The target was tRNA(adenine(34)) deaminase from Pseudomonadota: MASVLCPRRALGVQDHPQAIWYESALAMRRLAESWGDQPYGAVLVQGSAIIGNGPSRVVKNGNPDAHAEREAIRDAVATVGAEAVRGSVLYSTSRPCYTCERAAAKAGVARMYFGPALQDAGVPGGG

The starting design was a 94-residue minibinder: RSLPELVARLPADQIDRLIEDPEVDPVAKIQLVRQRLRRNRKGDEPEEYAARYRAAVASGDTDGAYLYLNLLSFPGVGSERAREILREIAAEPQ

This is the structural model for those sequences.
């Protein structure tokens, strides 16, 4: 039987949540607060890169659907394209709401984490 | 009226000053740096942004840390070197 070399895992990239991305979501919350918006922030991350920035824009844009999570996804699609968003990870300052989970699922987001404890909200749409 | 449209009109020296101004929020600084990159790419941006990220972390400047982390992430800066730096940063313990 031929010996099979195990693929080497990429150094510096892990499947568990990383605090640096939550701190980035906090930066987005601070920005939303500076505008007088709802105090929520999110970022979308792919392969150790921030691809989407999501301060809440509900008040700023006059749009009740402009939650931080949806804004991060919208920004990511505009920046890297819908295909490159698939498999990304969402970090939010708060637990994503039902409609934000559905938007994340439609975008192909693979996982969601929230809060300072990096709580795992799981695969979008799965609960 | 949009921030990218406003930034596109700024002279290069004003863009440089605003990037360094602690009163300018990090999303606005992202647009300023994107405009500078559109006008002039130096080629050492990954190393420069990594150094600025680490200086911001060392000084407790969380907005600056976010800014340079985000700039390392952008496709306009994106390179194998920038991705390597991001992987190293992401692997670091808090």
């Amino acid at each position: 039987m031929a010996s099979v070399l195990c693929p080497r895992r990429a150094l510096g990239v892990q499947d568990h949540p990383q605090a640096i991305w939550y701190e980035s979501a906090l930066a987005m919350r601070r920005l939303a607060e500076s505008w007088g918006d709802q105090p929520y922030g999110a970022v979308l991350v792919q392969g150790s890169a921030i691809i989407g920035n999501g301060p809440s824009r509900v008040v700023k844009n006059g749009n009740p659907d402009a939650h931080a999570e949806r804004e991060a996804i919208r920004d990511a699609v505009a920046t890297v394209g819908a295909e490159a968003v698939r498999g990304s990870v969402l970090y939010s300052t708060s637990r994503p709401c039902y409609t934000c989970e559905r938007a994340a699922a439609k975008a192909g987001v693979a996982r969601m984490y929230f809060g300072p404890a990096l709580q795992d909200a799981g695969v979008p749409g799965g609960g | 009226r949009s921030l990218p449209e406003l930034v596109a009109r700024l002279p290069a020296d004003q863009i440089d000053r605003l990037i360094e101004d602690p009163e300018v929020d990090p999303v606005a600084k992202i647009q300023l740096v994107r405009q500078r990159l559109r006008r002039n790419r130096k080629g050492d941006e990954p190393e420069e942004y990594a150094a600025r990220y680490r200086a911001a972390v060392a000084s407790g400047d969380t907005d600056g840390a976010y800014l340079y982390l985000n700039l390392l992430s952008f496709p306009g800066v994106g390179s194998e070197r920038a991705r390597e730096i991001l992987r190293e940063i992401a692997a670091e313990p808090q």

The site combined a target helix, carrying Ile20, Trp21, Ser24, Ala27, Met28, Arg30 and Leu31, with strand residues Ala49, Ile50 and Asn53. The binder laid its fifth helix across this largely nonpolar surface, flanked by its third and sixth helices, and its Asp63 formed a salt bridge with target Arg30. All structures and effects on binding described here were predicted by computation, not measured.

Step 1 introduced Q31E/Y66F. Binder Gln31 had no stable partner on the target, while Tyr66, in the fifth helix, rested on target Ser24, Ala27 and Met28 and hydrogen bonded to Asn53. Predicted affinity increased, and the variant became the current lead. Phe66 kept the same neighbors, trading the hydrogen bond for packing against Asn53. Glu31 stayed unengaged, and binder Leu69 lost contact with target Trp21. A plain aromatic ring may suit this patch, though either mutation could have been responsible.

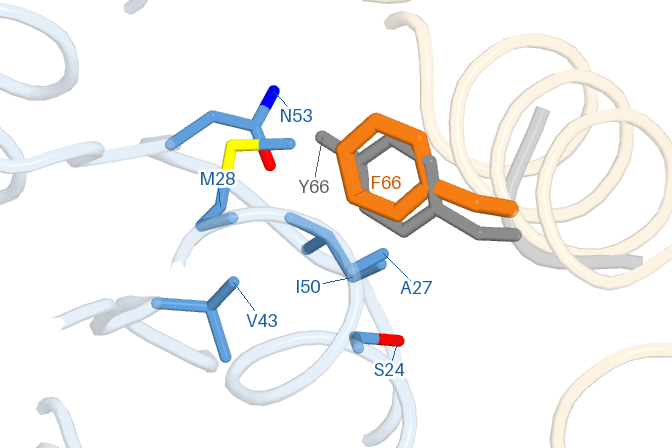
Y66F beside target Ser24, Ala27, Met28 and Asn53, with the old side chain gray, the new one orange and target residues blue. The close-ups each come from a single predicted structure, whose polar contacts are dashed; some don't hold up in repeat predictions, and the text doesn't count them.

Step 2, F66Y/L72I, restored the hydroxyl to that ring and changed binder Leu72, which made no lasting target contact. The variant badly underperformed in silico and could not be placed reliably on the target. Tyrosine had fitted in the starting design, so the branched isoleucine may have disturbed the fifth helix, but it was not tested alone.

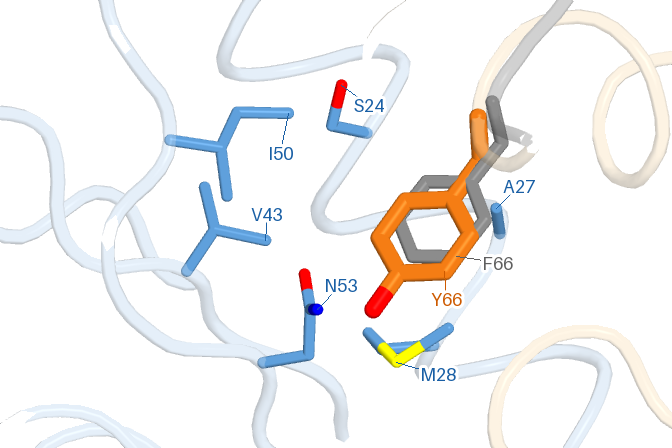
F66Y overlaid on the earlier pose, near target Ser24, Met28 and Asn53.

In step 3 came D25E/V27I/R34D. Binder Asp25 had leaned on target Leu31, Val27 on Met28 and Leu31, and Arg34 had grazed target Thr79. Predicted affinity decreased sharply, with no dependable binding geometry. Crowding near Leu31 and the charge reversal in the binder's third helix were both possible causes.

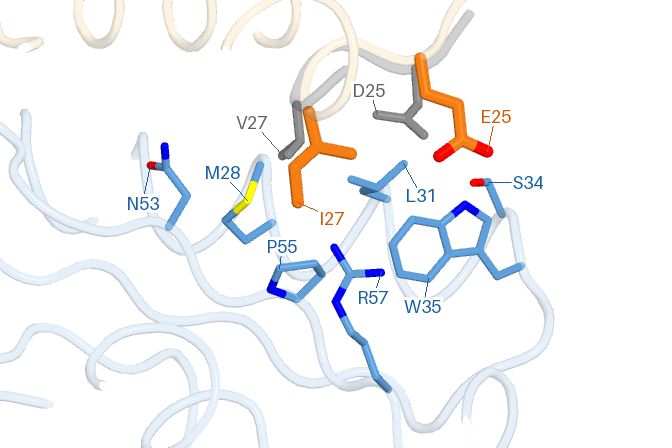
D25E/V27I overlaid on the earlier pose, near target Met28, Leu31 and Trp35.

Step 4 tried Y53F/L86A. Binder Tyr53 had brushed target Ile20, and Leu86, in the sixth helix, had covered target Ser48 and Ala49. The result was far inferior by the score, and its placement was uncertain. Alanine may have been too short to cover that patch.

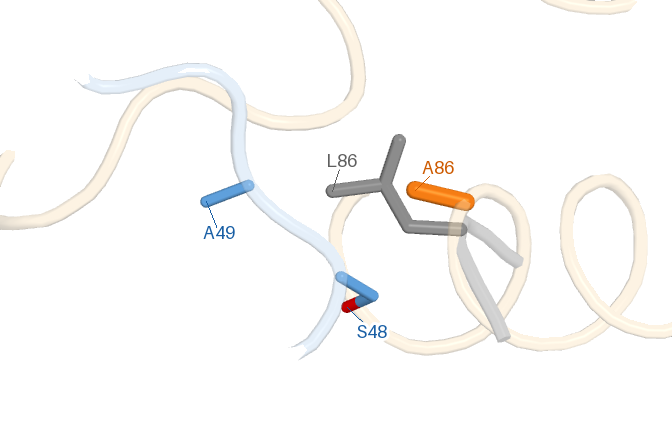
L86A beside target Ser48 and Ala49.

V27H/S73W, step 5, replaced the valine on target Met28 and Leu31 along with binder Ser73, which sat against target Ala49 and Ile50 and hydrogen bonded to the Ile50 backbone. The pair was expected to hurt binding severely, and no clear complex emerged. Tryptophan probably needed more room than the strand allowed, while histidine brought polarity to a greasy contact.

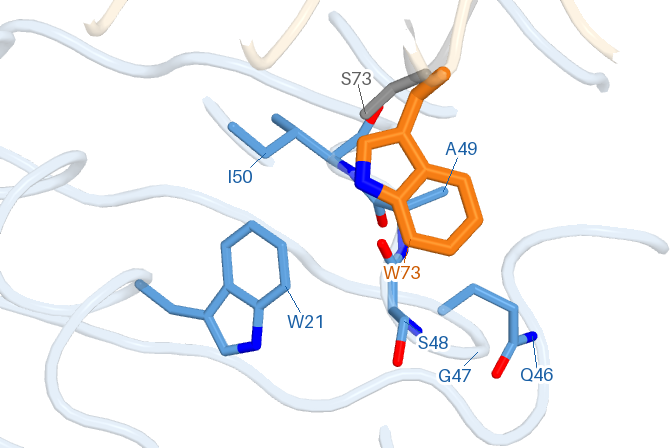
S73W overlaid on the earlier pose, near target Trp21, Ala49 and Ile50.

Step 6 was P26R/L69P. Binder Pro26 had just reached target Leu31, whereas Leu69 nestled against target Ile20 and Ile50. Predicted affinity fell steeply, leaving the new contacts unknown. A proline within the fifth helix would lack a backbone hydrogen bond and could have distorted the main binding surface.

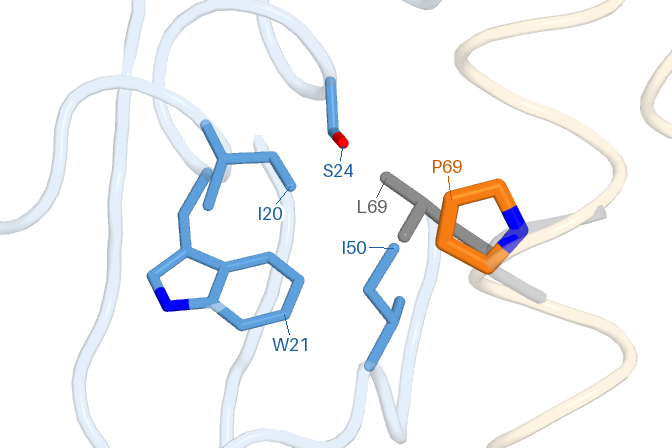
L69P overlaid on the earlier pose, near target Ile20, Trp21 and Ile50.

Step 7, F66G/S73M, changed both the ring lying on the target helix and the serine bonded to target Ile50. It performed far below the current lead in silico, without a trustworthy pose. Glycine removed the ring and methionine removed the hydroxyl, so two anchors were plausibly lost together.

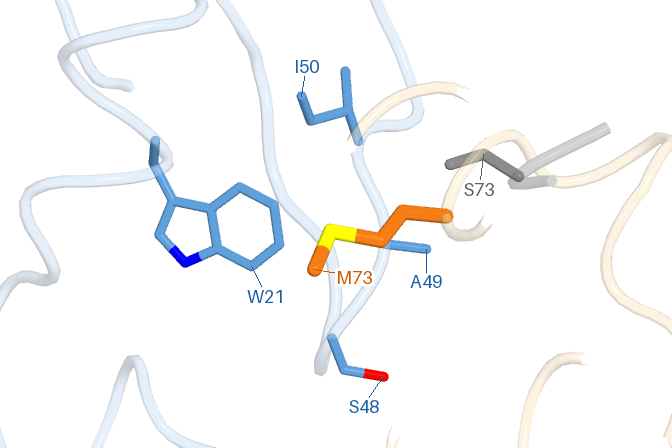
S73M beside target Trp21, Ala49 and Ile50.

With D25P/I30V, step 8 altered the loop aspartate on target Leu31 and binder Ile30, which lightly touched target Asn53. Predicted affinity decreased greatly, and the binding mode was unresolved. Those modest contacts did not explain so large a drop, although proline may have reshaped the loop.

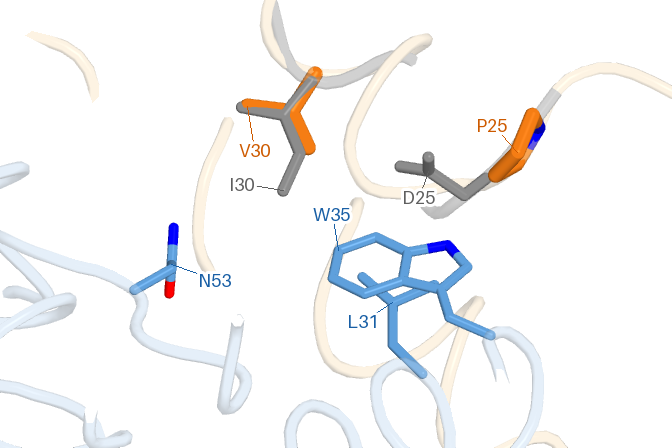
D25P/I30V overlaid on the earlier pose, near target Leu31, Trp35 and Asn53.

Step 9 combined R34W/F66M/Q94R. On the target, the arginine had skimmed Thr79, the phenylalanine had covered Ser24, Ala27, Met28 and Asn53, and the terminal glutamine had met Ala19. By the score this design was much inferior, and it found no convincing position. Flexible methionine may be a poor substitute for a flat ring, but the other mutations clouded that reading.

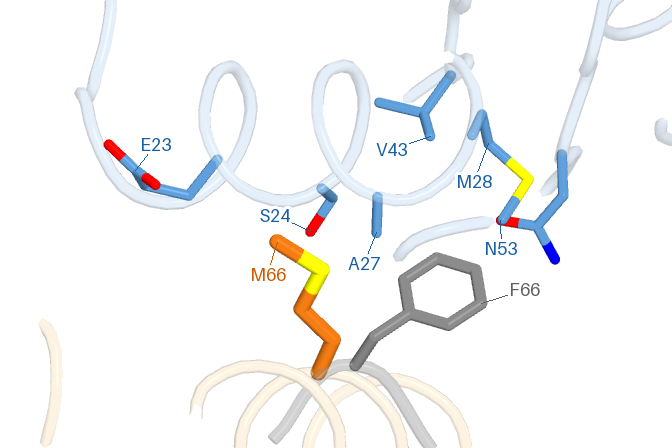
F66M overlaid on the earlier pose, near target Ser24, Ala27, Met28 and Asn53.

Step 10 made T62D/F66Y, changing the central ring and binder Thr62, which hydrogen bonded to target Arg30. These mutations were expected to hurt considerably, and they yielded no reliable interface. An acid beside arginine looks attractive, but one possible cost was repulsion from the binder's own Asp63.

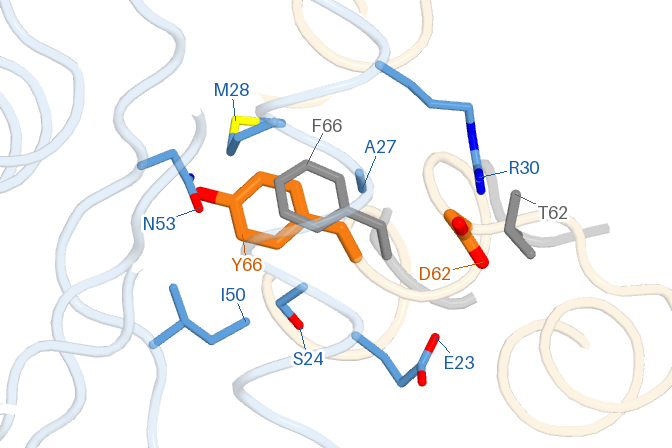
T62D/F66Y overlaid on the earlier pose, near target Glu23, Met28, Arg30 and Asn53.

D25S/R34H/S73L followed as step 11, affecting the contact with target Leu31, the faint one with Thr79 and the hydrogen bond to Ile50. The variant underperformed heavily in silico, with its orientation left in doubt. Like tryptophan and methionine before it, leucine at binder position 73 may have been too bulky to sit against the strand.

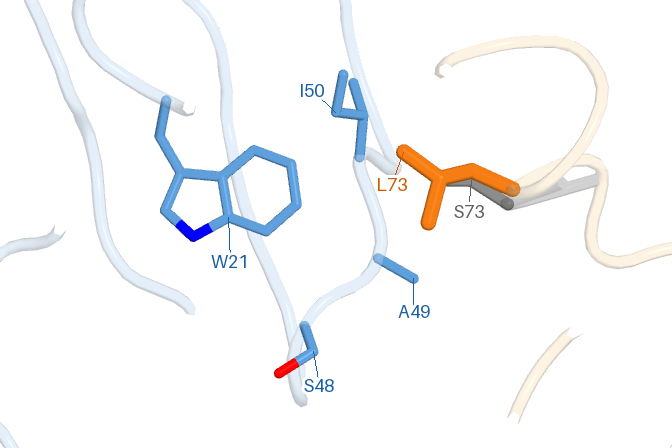
S73L overlaid on the earlier pose, near target Ser48, Ala49 and Ile50.

Step 12 introduced N70F/S73I. Both original residues had touched target Ile50, with Asn70 hydrogen bonding to target Asn53 and Ser73 to the Ile50 backbone. Predicted affinity dropped a long way, and no credible arrangement was found. Neither new side chain could form those bonds, which suggested that extra hydrophobic bulk was no replacement for them.

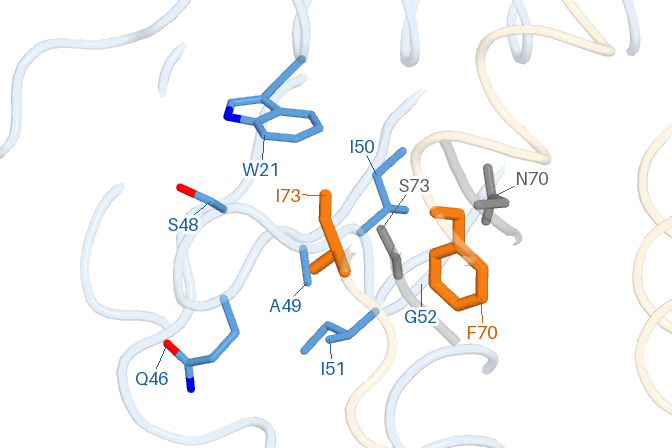
N70F/S73I overlaid on the earlier pose, near target Ala49, Ile50 and Ile51.

In step 13, V27Y/L86H exchanged the valine on target Met28 and Leu31 and the leucine on target Ser48 and Ala49. It proved far inferior by the score, and its contacts could not be assigned. Both flanks may prefer aliphatic side chains to larger, more polar rings.

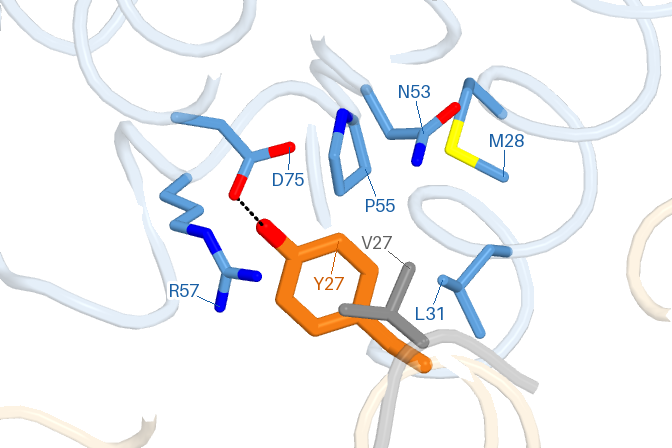
V27Y beside target Met28, Leu31 and Asn53.

Step 14, E31Q/F66Y/G76A, undid the first step and changed a loop glycine. Of the three binder residues, only Phe66 had steadily engaged the target, around Met28 and Asn53. Predicted affinity decreased. Tyr66 regained its hydrogen bond to target Asn53, Gln31 formed one to target Asp75, and Ala76 made no stable contact. Added hydrogen bonds thus brought no net gain, perhaps because polar groups must shed water to form them.

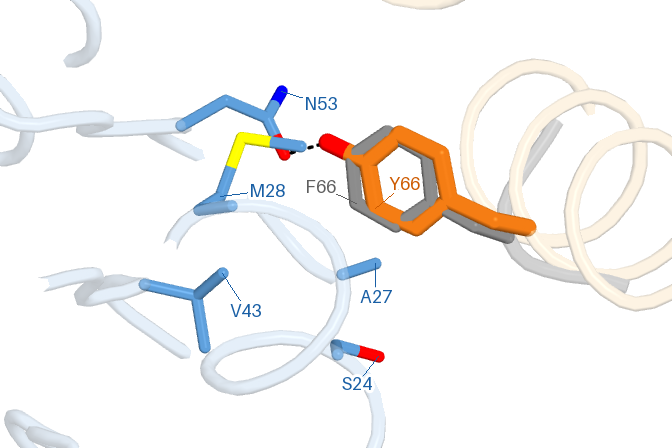
F66Y beside target Ser24, Ala27, Met28 and Asn53.

Step 15 applied T62E/F66T to the threonine bonded to target Arg30 and the ring over Ser24, Ala27 and Met28. The combination was expected to hurt badly and gave no well-defined complex. Threonine at position 66 probably left much of the patch bare, and an acid at 62 again accompanied a loss.

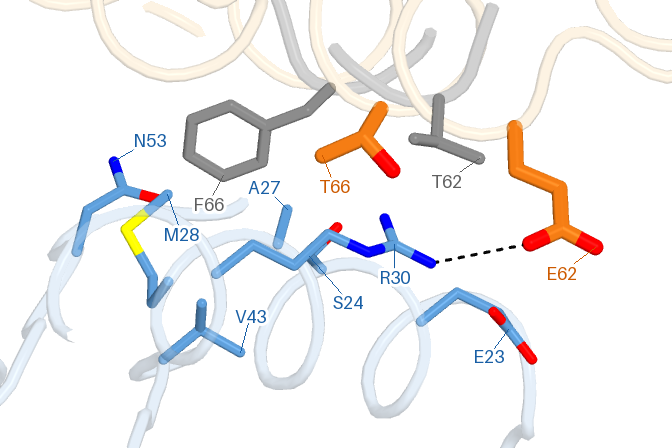
T62E/F66T beside target Glu23, Ala27, Met28 and Arg30.

R34S/P75M/L86H made up step 16. Binder Arg34 and Pro75 had only glanced off target Thr79 and Val80, respectively, while Leu86 lay on target Ser48 and Ala49. Predicted affinity decreased steeply, with no secure placement. Every replacement of Leu86 had coincided with a large loss, hinting that its packing mattered, though it never changed alone.

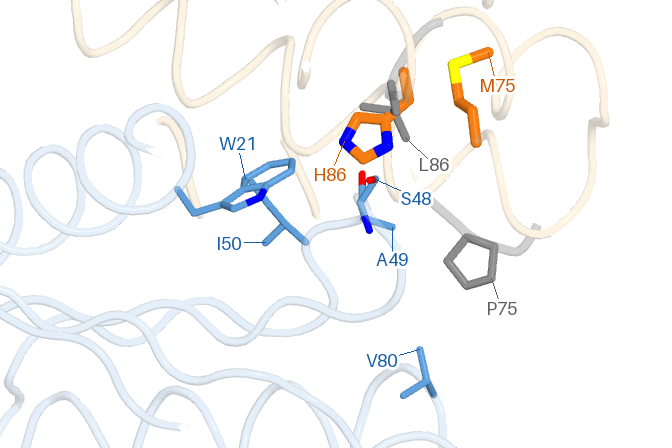
P75M/L86H overlaid on the earlier pose, near target Ser48, Ala49 and Val80.

Step 17 tested T62R/L67V in the fifth helix, where Thr62 had bonded to target Arg30 and Leu67 had no regular target partner. The variant outperformed the current lead in silico, and both mutations were carried forward. Arg62 packed against Arg30 despite their shared positive charge. Arginines can stack, and binder Asp63 may have eased the repulsion, but Val67 could also have helped through the binder's own packing.

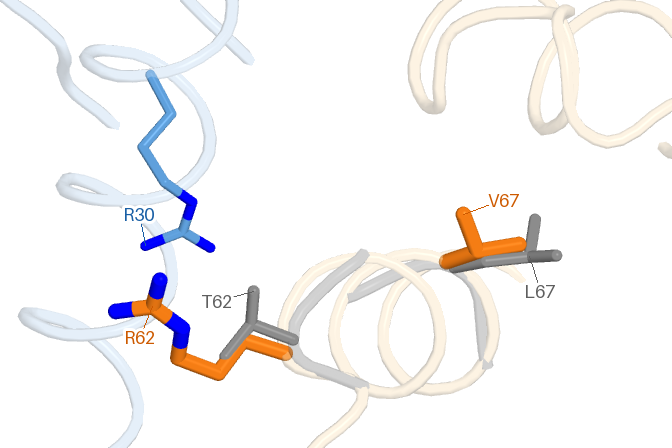
T62R/L67V with target Arg30.

Step 18 brought F66W/A91S. Binder Phe66 had spanned target Ser24, Ala27, Met28 and Asn53, and Ala91 had grazed target Gln18. This design was inferior by the score. Trp66 kept the packing and added a hydrogen bond to Asn53, while Ser91 had no steady contact. Elsewhere, binder Asp25 lost target Leu31 and binder Val27 lost target Met28, so the larger ring may have nudged that flank away.

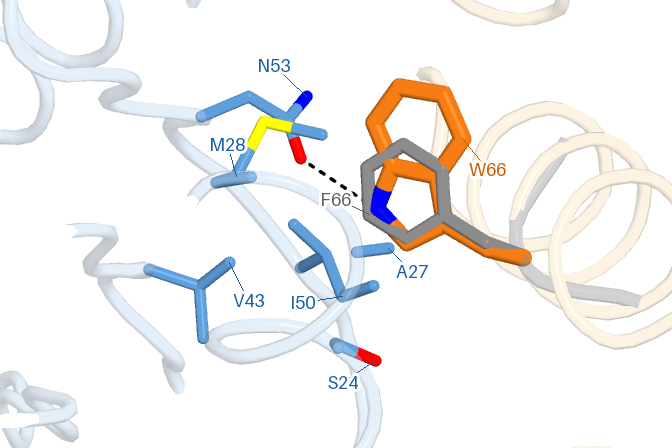
F66W beside target Ser24, Ala27, Met28 and Asn53.

Step 19 was P26L/K42Q/D44L. Binder Pro26 had brushed target Leu31, and loop residues Lys42 and Asp44 had no persistent target contacts. Predicted affinity increased, making this the current lead. Leu26 lightly touched target Met28 and Leu31, while Gln42 and Leu44 remained unengaged. Binder Asp25 moved from target Leu31 to Trp35, and binder Ala90 gained contact with target Trp21. The binder may have settled a little differently, though no single mutation could be credited.

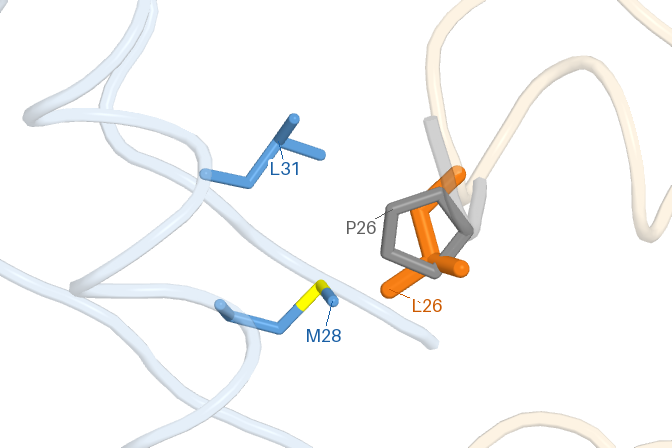
P26L beside target Met28 and Leu31.

That design, carrying P26L/Q31E/K42Q/D44L/T62R/Y66F/L67V, was the best overall, far superior to the start by the score and with a confidently predicted interface.

Its sequence was: RSLPELVARLPADQIDRLIEDPEVDLVAKIELVRQRLRRNRQGLEPEEYAARYRAAVASGDRDGAFVYLNLLSFPGVGSERAREILREIAAEPQ

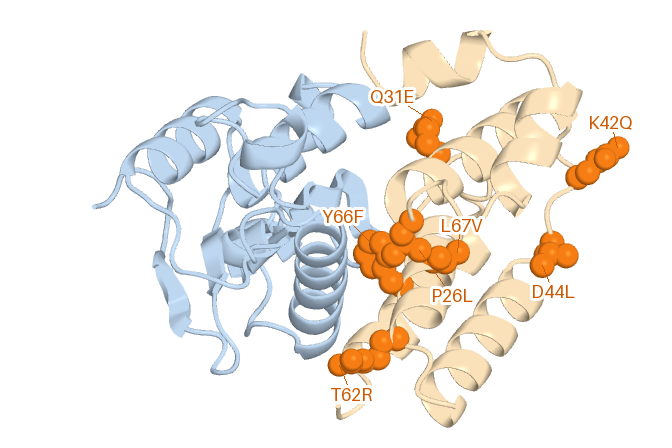
The final complex, with the target pale blue, the binder pale orange and side chains that differ from the start as orange spheres.

For this target, the predictions favored a binder helix with phenylalanine at position 66 over target Ser24, Ala27, Met28, Ile50 and Asn53, and leucine at 69 against target Ile20. They favored small polar side chains facing the strand, with Asn70 bonding to target Asn53 and Ser73 to the Ile50 backbone. Target Arg30 was best met by the Asp63 salt bridge with Arg62 alongside. On the flanks, the preferred designs kept aliphatic Val27 on target Met28 and Leu31, and Leu86 on target Ser48 and Ala49.

The predictions disfavored designs with bulk at binder position 73, a nonaromatic or oversized residue at 66, an acid at 62, a polar ring at 27 or 86, or proline within the fifth helix. Since mutations always came in groups, these were patterns across variants and not isolated effects. Around position 66, a well-fitting nonpolar ring appeared to be worth more than an extra hydrogen bond.